# Fitting a minibinder to MraZ, side chain by side chain

One phenylalanine on MraZ, a transcriptional regulator from Eubacteriaceae, sits where two helices of our 65-residue starting binder meet the target. Around it lie more aromatic rings and a rim of charged residues.

Target sequence: MADYVLGEYSYAVDNKGRVIIPPKFRDFLGESFIITKGLDGCLFVFPKNEWQLFEKKLMELPLADRDARMFTRFFFAGAAECTLDKQGRVMLPAVLRQFADLQKTAVVVGVTNRIEIWDEAKWQSCTDIDATDFADRMAALGI

Starting binder: SEEEEEETEEEREARRRVFSIGFTLMMDGDEPITDERIERIAKKFPSEEAREIARRILRIMRRAQ

Folding the sequences together gives this model.
Amino acid sequence: MADYVLGEYSYAVDNKGRVIIPPKFRDFLGESFIITKGLDGCLFVFPKNEWQLFEKKLMELPLADRDARMFTRFFFAGAAECTLDKQGRVMLPAVLRQFADLQKTAVVVGVTNRIEIWDEAKWQSCTDIDATDFADRMAALGI
Amino acid sequence: SEEEEEETEEEREARRRVFSIGFTLMMDGDEPITDERIERIAKKFPSEEAREIARRILRIMRRAQ
């Protein structure tokens, strides 16, 4: 069983809102998995074990705090349990497709512990490397 | 209340930035989110209001570490 995923693959979004998951990622996901809203306008895709770890961390946040509720609500409210069909496609719920602004082509990206699904144009914009922008983002992390 | 309803654009941007930073530290960080680390991160924000938002949120994310 694959422990993590790497790489990016482009697939058409079909007329029912289905996207192929790369064969290399399918053992990582298992029979069913969770898709939710991601940061930067993508979708996060978690195998159930990774979702359970993430869910546990979210539930440790102090729910009396408004910011904690905003953060947890962002991920929980849109979460959907999904499966692959026989052709390795997932049907993306309409709310999630709308959130990610998916057009004709999606990019499916392995980011070790999760998969991300991006609109192709947004992915290209997000990965346009400006050395100054990248350095600023690393500095914000305290690196 | 009225005092809590009007955030500036700068404050909204700070919240978005620090949610992303906090997610990264919570999910991929090996090191604890110490007060020193919080202060280093907060110093990169442009105003004292933005810095306080960053500190608050990072202290919250520390609870999930």

That phenylalanine is MraZ's F71. Nothing here is measured in a lab: every structure and outcome is computed. Each round mutates the current lead, the best design so far. Mutations are always in the binder, and the residues they contact belong to MraZ.

## Round 1: F19M+A64L

Problem: F19, on helix 1, rests against MraZ's D67 and F71. A64, on helix 3, meets K57 and L61. Is F19M+A64L an upgrade?

Solution: No, it is predicted to be a large downgrade, with no reliable binding arrangement. Losing the ring may loosen the fit, or leucine may crowd alanine's spot.

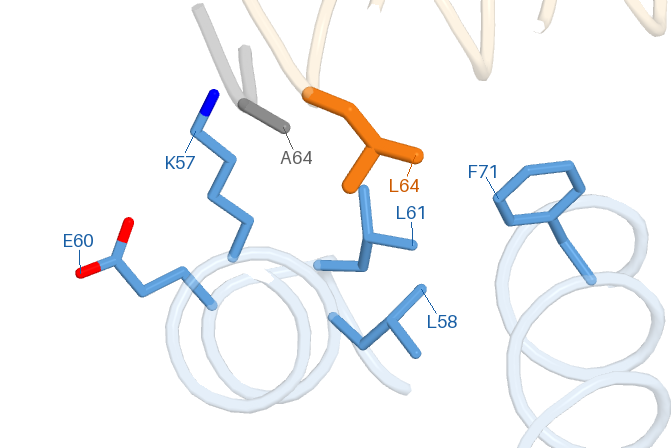
A64L near MraZ's K57, L61 and F71, with the old side chain gray, the new one orange and target residues blue. The close-ups each come from a single predicted structure, whose polar contacts are dashed; some don't hold up in repeat predictions, and the text doesn't count them.

## Round 2: F23A+R40N+I41M

Problem: F23, on helix 1, nestles among MraZ's L39, F44, F54, F71, F75 and R114. On helix 2, R40 grazes G142, and I41 brushes A140 and L141. How would F23A+R40N+I41M change the interaction?

Solution: It would weaken it sharply, by prediction, leaving the binder's placement uncertain. Emptying an aromatic pocket is the likeliest cause, though F23A is not tested alone.

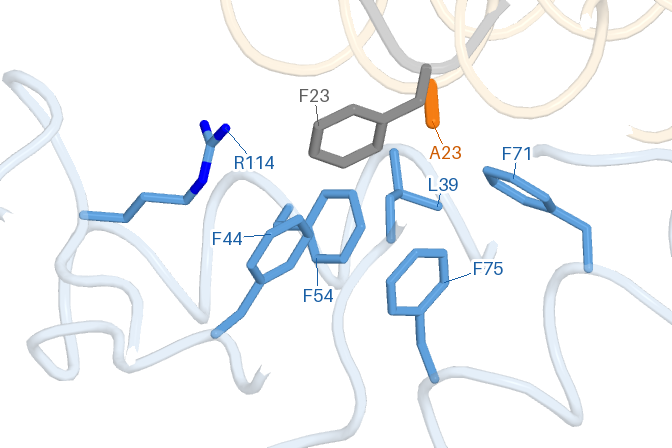
F23A among MraZ's L39, F44, F54, F71, F75 and R114.

## Round 3: R17L+I57F+R63N

Problem: R17, on helix 1, skims MraZ's A140. On helix 3, I57 leans on D67 and R63 on P62. Does R17L+I57F+R63N gain or lose affinity?

Solution: It loses a great deal of predicted affinity, and no convincing complex emerges. Removing two arginines near an acidic surface could hurt, as could the bulkier ring.

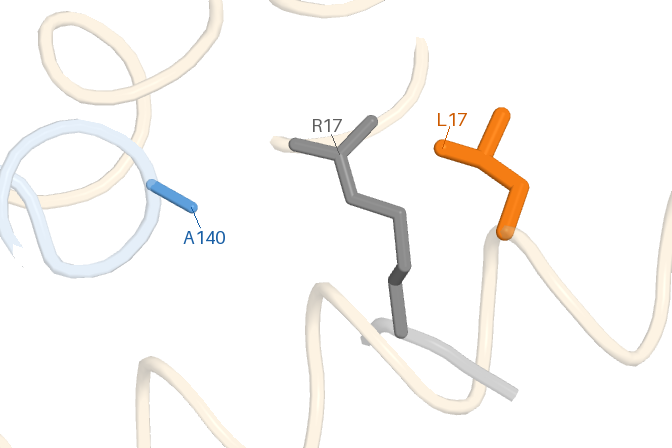
R17L near MraZ's A140, with the variant overlaid on the earlier design's pose.

## Round 4: S20K+M61F

Problem: S20, on helix 1, just reaches MraZ's L39, while M61, on helix 3, contacts F71. Is S20K+M61F a stronger binder, a weaker one, or no change?

Solution: A stronger binder, as modelled. K20 lies along L39 and forms a salt bridge with D40, while F61 touches both L61 and F71. Either gain might outweigh the losses elsewhere, including binder R56's salt bridge to D65. Both mutations enter the current lead.

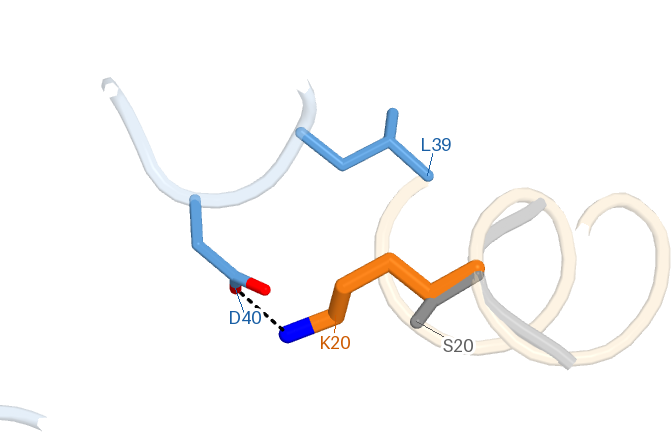
S20K beside MraZ's L39 and D40.

## Round 5: R15M+F19H+I60T

Problem: R15, on helix 1, forms a salt bridge with MraZ's D67. F19 touches D67, M70 and F71, and I60, on helix 3, meets P62 and D65. Is R15M+F19H+I60T worth pursuing?

Solution: No, predicted binding is far worse, with no dependable docking position. Removing a charge while making two greasy contacts more polar plausibly costs too much.

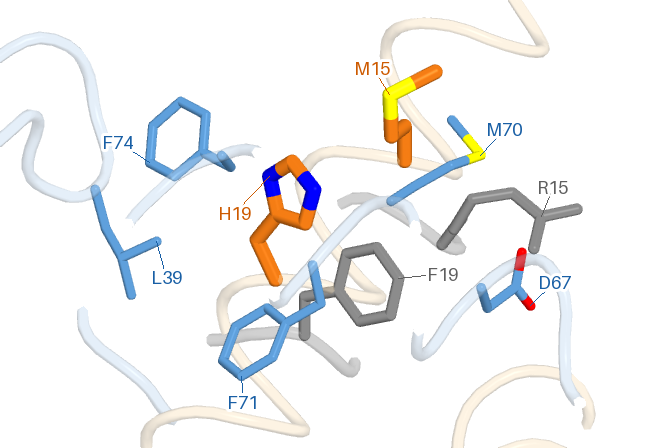
F19H and R15M with MraZ's L39, D67, M70, F71 and F74.

## Round 6: E3Q+I60V

Problem: E3, in a loop, has no lasting target contact. I60 lies against MraZ's P62 and D65. Is E3Q+I60V an upgrade?

Solution: Yes, a predicted upgrade, and both mutations stay. Q3 remains unengaged, while V60 keeps the old contacts and adds A68. Binder R17 gains a salt bridge to D136 as R15 loses its bridge to D67. The smaller valine may let helix 3 settle closer.

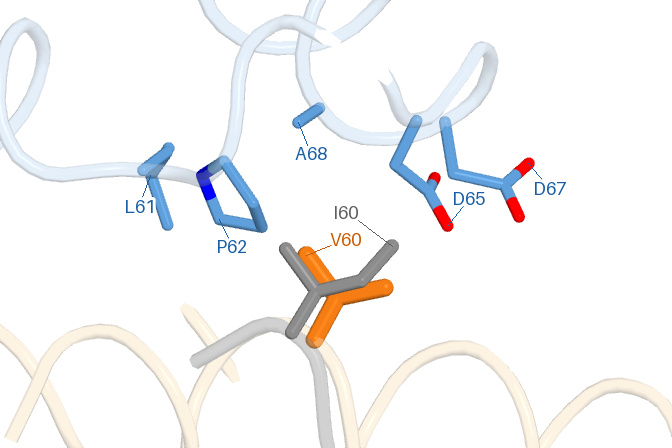
I60V with MraZ's L61, P62, D65, D67 and A68.

## Round 7: F19W+I41A+K44L

Problem: F19 contacts MraZ's D67, M70 and F71. On helix 2, I41 grazes A139, and K44 grazes A135 and A139. What would F19W+I41A+K44L do to the interaction?

Solution: It would greatly weaken it in the model. W19 reaches L39, M70, F71 and F74, L44 meets D136 and A139, and A41 loses touch. Binder R17 and T24 give up packing against D136 and A140, so disturbed seating may offset the larger ring's reach.

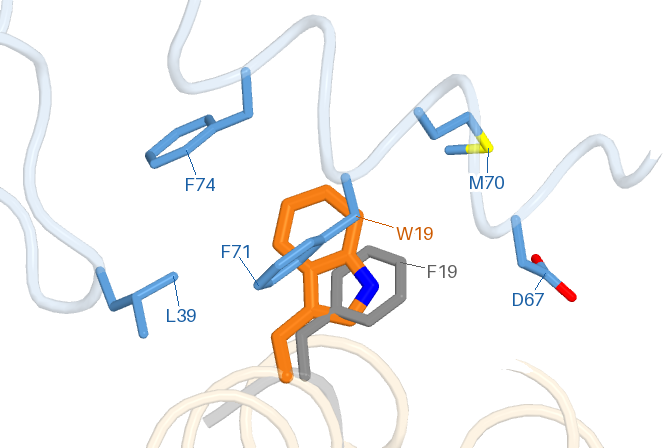
F19W with MraZ's L39, D67, M70, F71 and F74.

## Round 8: E7Y+F23Y

Problem: E7, in a loop, only brushes MraZ's R66. F23 fills the pocket lined by F44, F54, F71 and F75. Does E7Y+F23Y gain or lose affinity?

Solution: It loses predicted affinity, despite new hydrogen bonds from Y7 to R66 and Y23 to R114. Y23 keeps the pocket contacts, but binder F19 slips off M70. Burying a hydroxyl may cost more than its bond repays, though Y7 could share the blame.

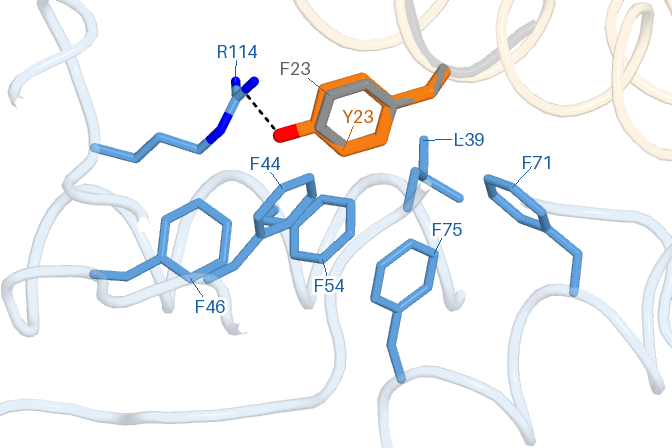
F23Y among MraZ's L39, F44, F54, F71, F75 and R114.

## Round 9: I41A+K44L

Problem: I41 and K44 lightly touch MraZ's A139, with K44 also near A135. Where does I41A+K44L belong: stronger, weaker or unchanged?

Solution: Weaker, by prediction. A41 disengages, L44 meets the acidic D136, and binder R17 and T24 lose the same packing as in round 7. These helix 2 residues may help position helix 1. The drop is smaller than in round 7, so W19 offers no rescue there.

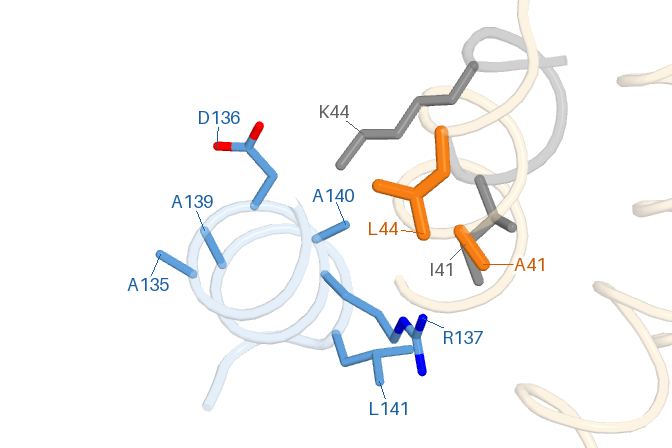
K44L and I41A near MraZ's A135, D136, A139 and A140.

## Round 10: F19L+R37M

Problem: F19 sits against MraZ's D67, M70 and F71. R37, on helix 2, hydrogen-bonds to the backbone of A140. Is F19L+R37M worth pursuing?

Solution: No, it is expected to bind far worse. L19 retains only F71, and M37 merely skims A140. Leucine covers less surface, and methionine's side chain cannot donate that hydrogen bond; either loss could matter.

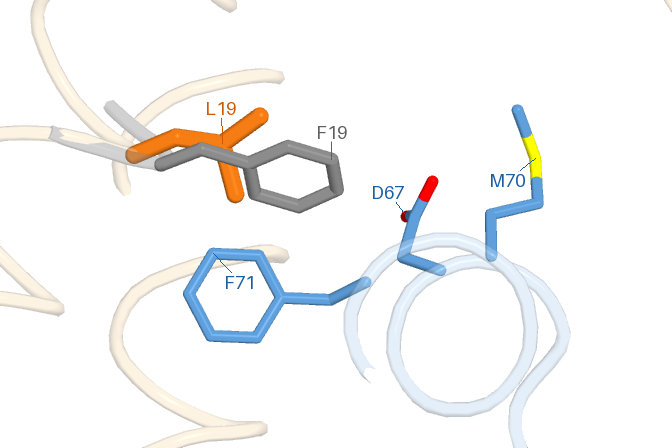
F19L beside MraZ's D67, M70 and F71.

## Round 11: F19W+I53T+R63A

Problem: F19 still touches MraZ's D67, M70 and F71. On helix 3, I53 makes no persistent target contact and R63 rests on P62. Is F19W+I53T+R63A an upgrade?

Solution: Yes, the prediction improves, and all three join the current lead. W19 spans L39, M70, F71 and F74, A63 keeps P62, and T53 stays off the target. Tryptophan makes the same contacts in round 7, so either its value depends on context or the other mutations supply the gain.

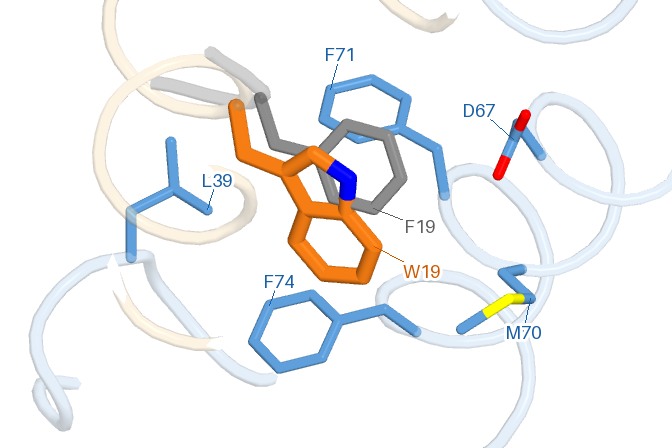
F19W alongside MraZ's L39, D67, M70, F71 and F74.

## Round 12: E6Q+I57M

Problem: E6 is a loop residue with no regular target partner, and I57 presses on MraZ's D67. How would E6Q+I57M affect the interaction?

Solution: It would weaken the modelled interaction. Q6 stays free and M57 keeps D67, but binder F61 loses MraZ's L61. Branched isoleucine may brace its neighbours better than flexible methionine.

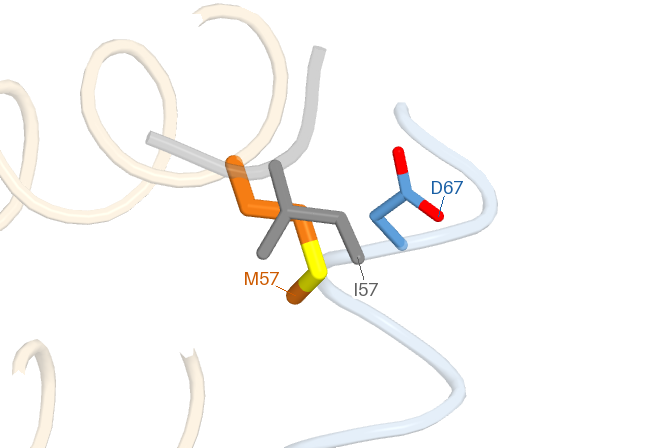
I57M next to MraZ's D67.

## Round 13: E4D+D28E

Problem: Neither E4, in a loop, nor D28, on helix 1, holds a target contact. Does E4D+D28E gain or lose affinity?

Solution: Neither; predicted affinity is about the same, so the current lead stands. Both swaps preserve charge, and E28 only grazes MraZ's L141.

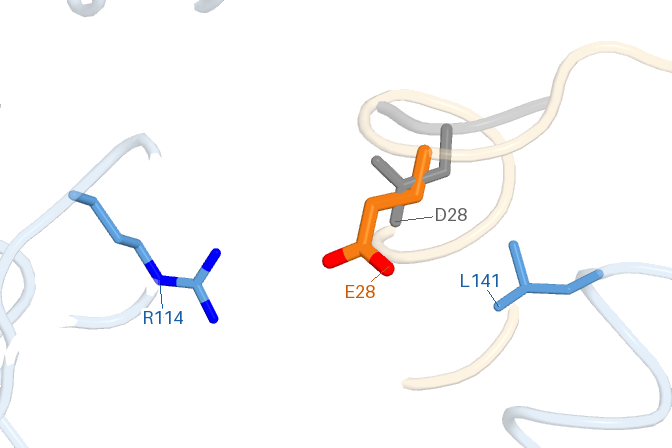
D28E near MraZ's R114 and L141.

## Round 14: M26I+A64Y

Problem: M26, on helix 1, fits against MraZ's F54, K57, L58 and F71, with a backbone hydrogen bond to K57. A64 touches L61. Is M26I+A64Y stronger, weaker or unchanged?

Solution: Much weaker in the prediction, with no trustworthy placement. Isoleucine may lack methionine's reach. As in round 1, position 64 also grows, hinting at limited room there.

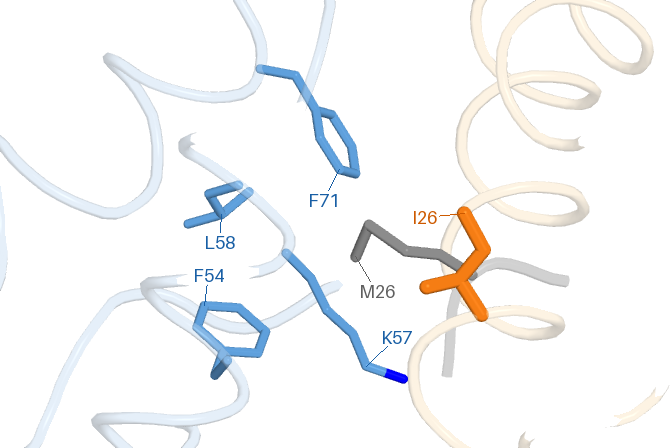
M26I among MraZ's F54, K57, L58 and F71.

## Round 15: E4R+E6A

Problem: Loop residues E4 and E6 have no consistent contact with MraZ. Is E4R+E6A worth pursuing?

Solution: Not for binding, which is predicted to be essentially unchanged. Neither replacement engages the target, probably why even a charge reversal matters little. The current lead stays.

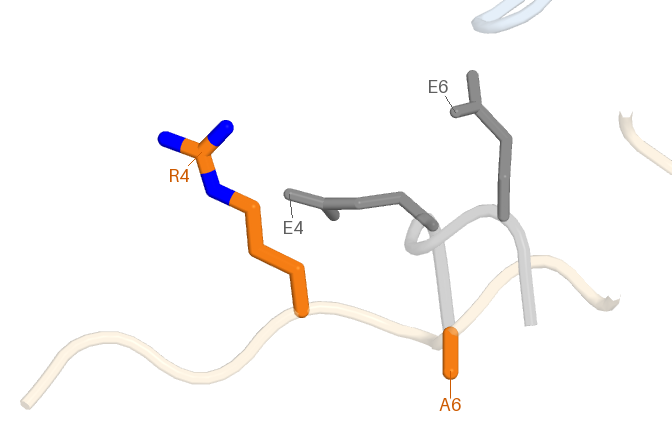
E4R and E6A, with the old binder overlaid on the new pose and no target residue close enough to draw.

## Round 16: D35P+S47T

Problem: D35, on helix 2, and S47, in a loop, both lack stable target contacts. Is D35P+S47T an upgrade?

Solution: Yes, a computed upgrade, and both are kept. Neither new residue engages MraZ, but binder R17 gains T132 and T24 regains A140. Proline might stiffen the scaffold, though the contacts do not establish a cause.

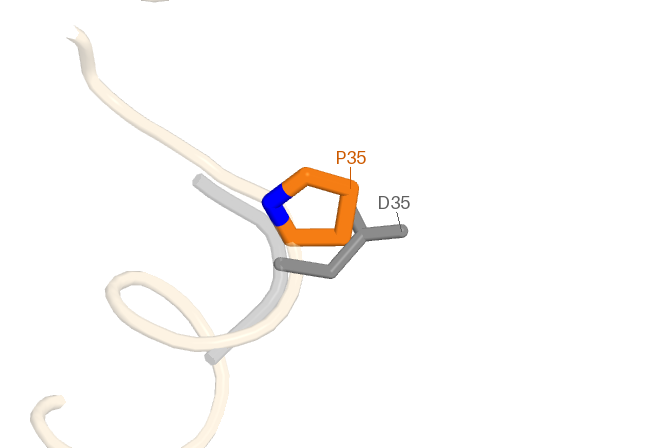
D35P, with no target residue close enough to draw.

## What MraZ wants from a binder

The best design overall carries E3Q+F19W+S20K+D35P+S47T+I53T+I60V+M61F+R63A. It is predicted to bind far better than the start, with a confidently modelled interface.

Final binder: SEQEEEETEEEREARRRVWKIGFTLMMDGDEPITPERIERIAKKFPTEEARETARRILRVFRAAQ

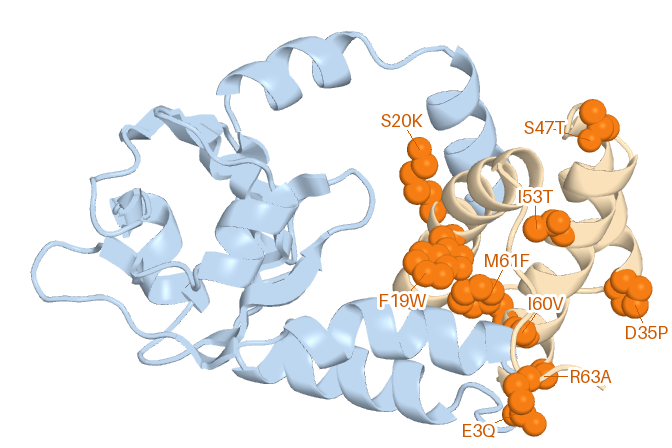
The final complex, with MraZ pale blue, the binder pale orange and side chains that differ from the start as orange spheres.

Every round combines mutations, so single-position preferences are inferences. The predictions favor a hydrophobic core on binder helix 1: phenylalanine at 23 against MraZ's F44 and F54, a large aromatic at 19 over M70 and F71, and methionine at 26 beside F54 and L58. On helix 3, they favor isoleucine at 57, compact valine at 60, phenylalanine at 61 and little bulk at 64.

At the rim, they favor positive side chains: binder K20 for MraZ's D40 and D133, R17 for D136, R56 for D67, and R37 for the A140 backbone.

The models argue against shrinking the rings at 19 and 23, adding a hydroxyl at 23, enlarging 64, or replacing I41 and K44 together. Extra hydrogen bonds do not guarantee better predicted binding, and charge changes at binder positions 4 and 6 appear to offer little.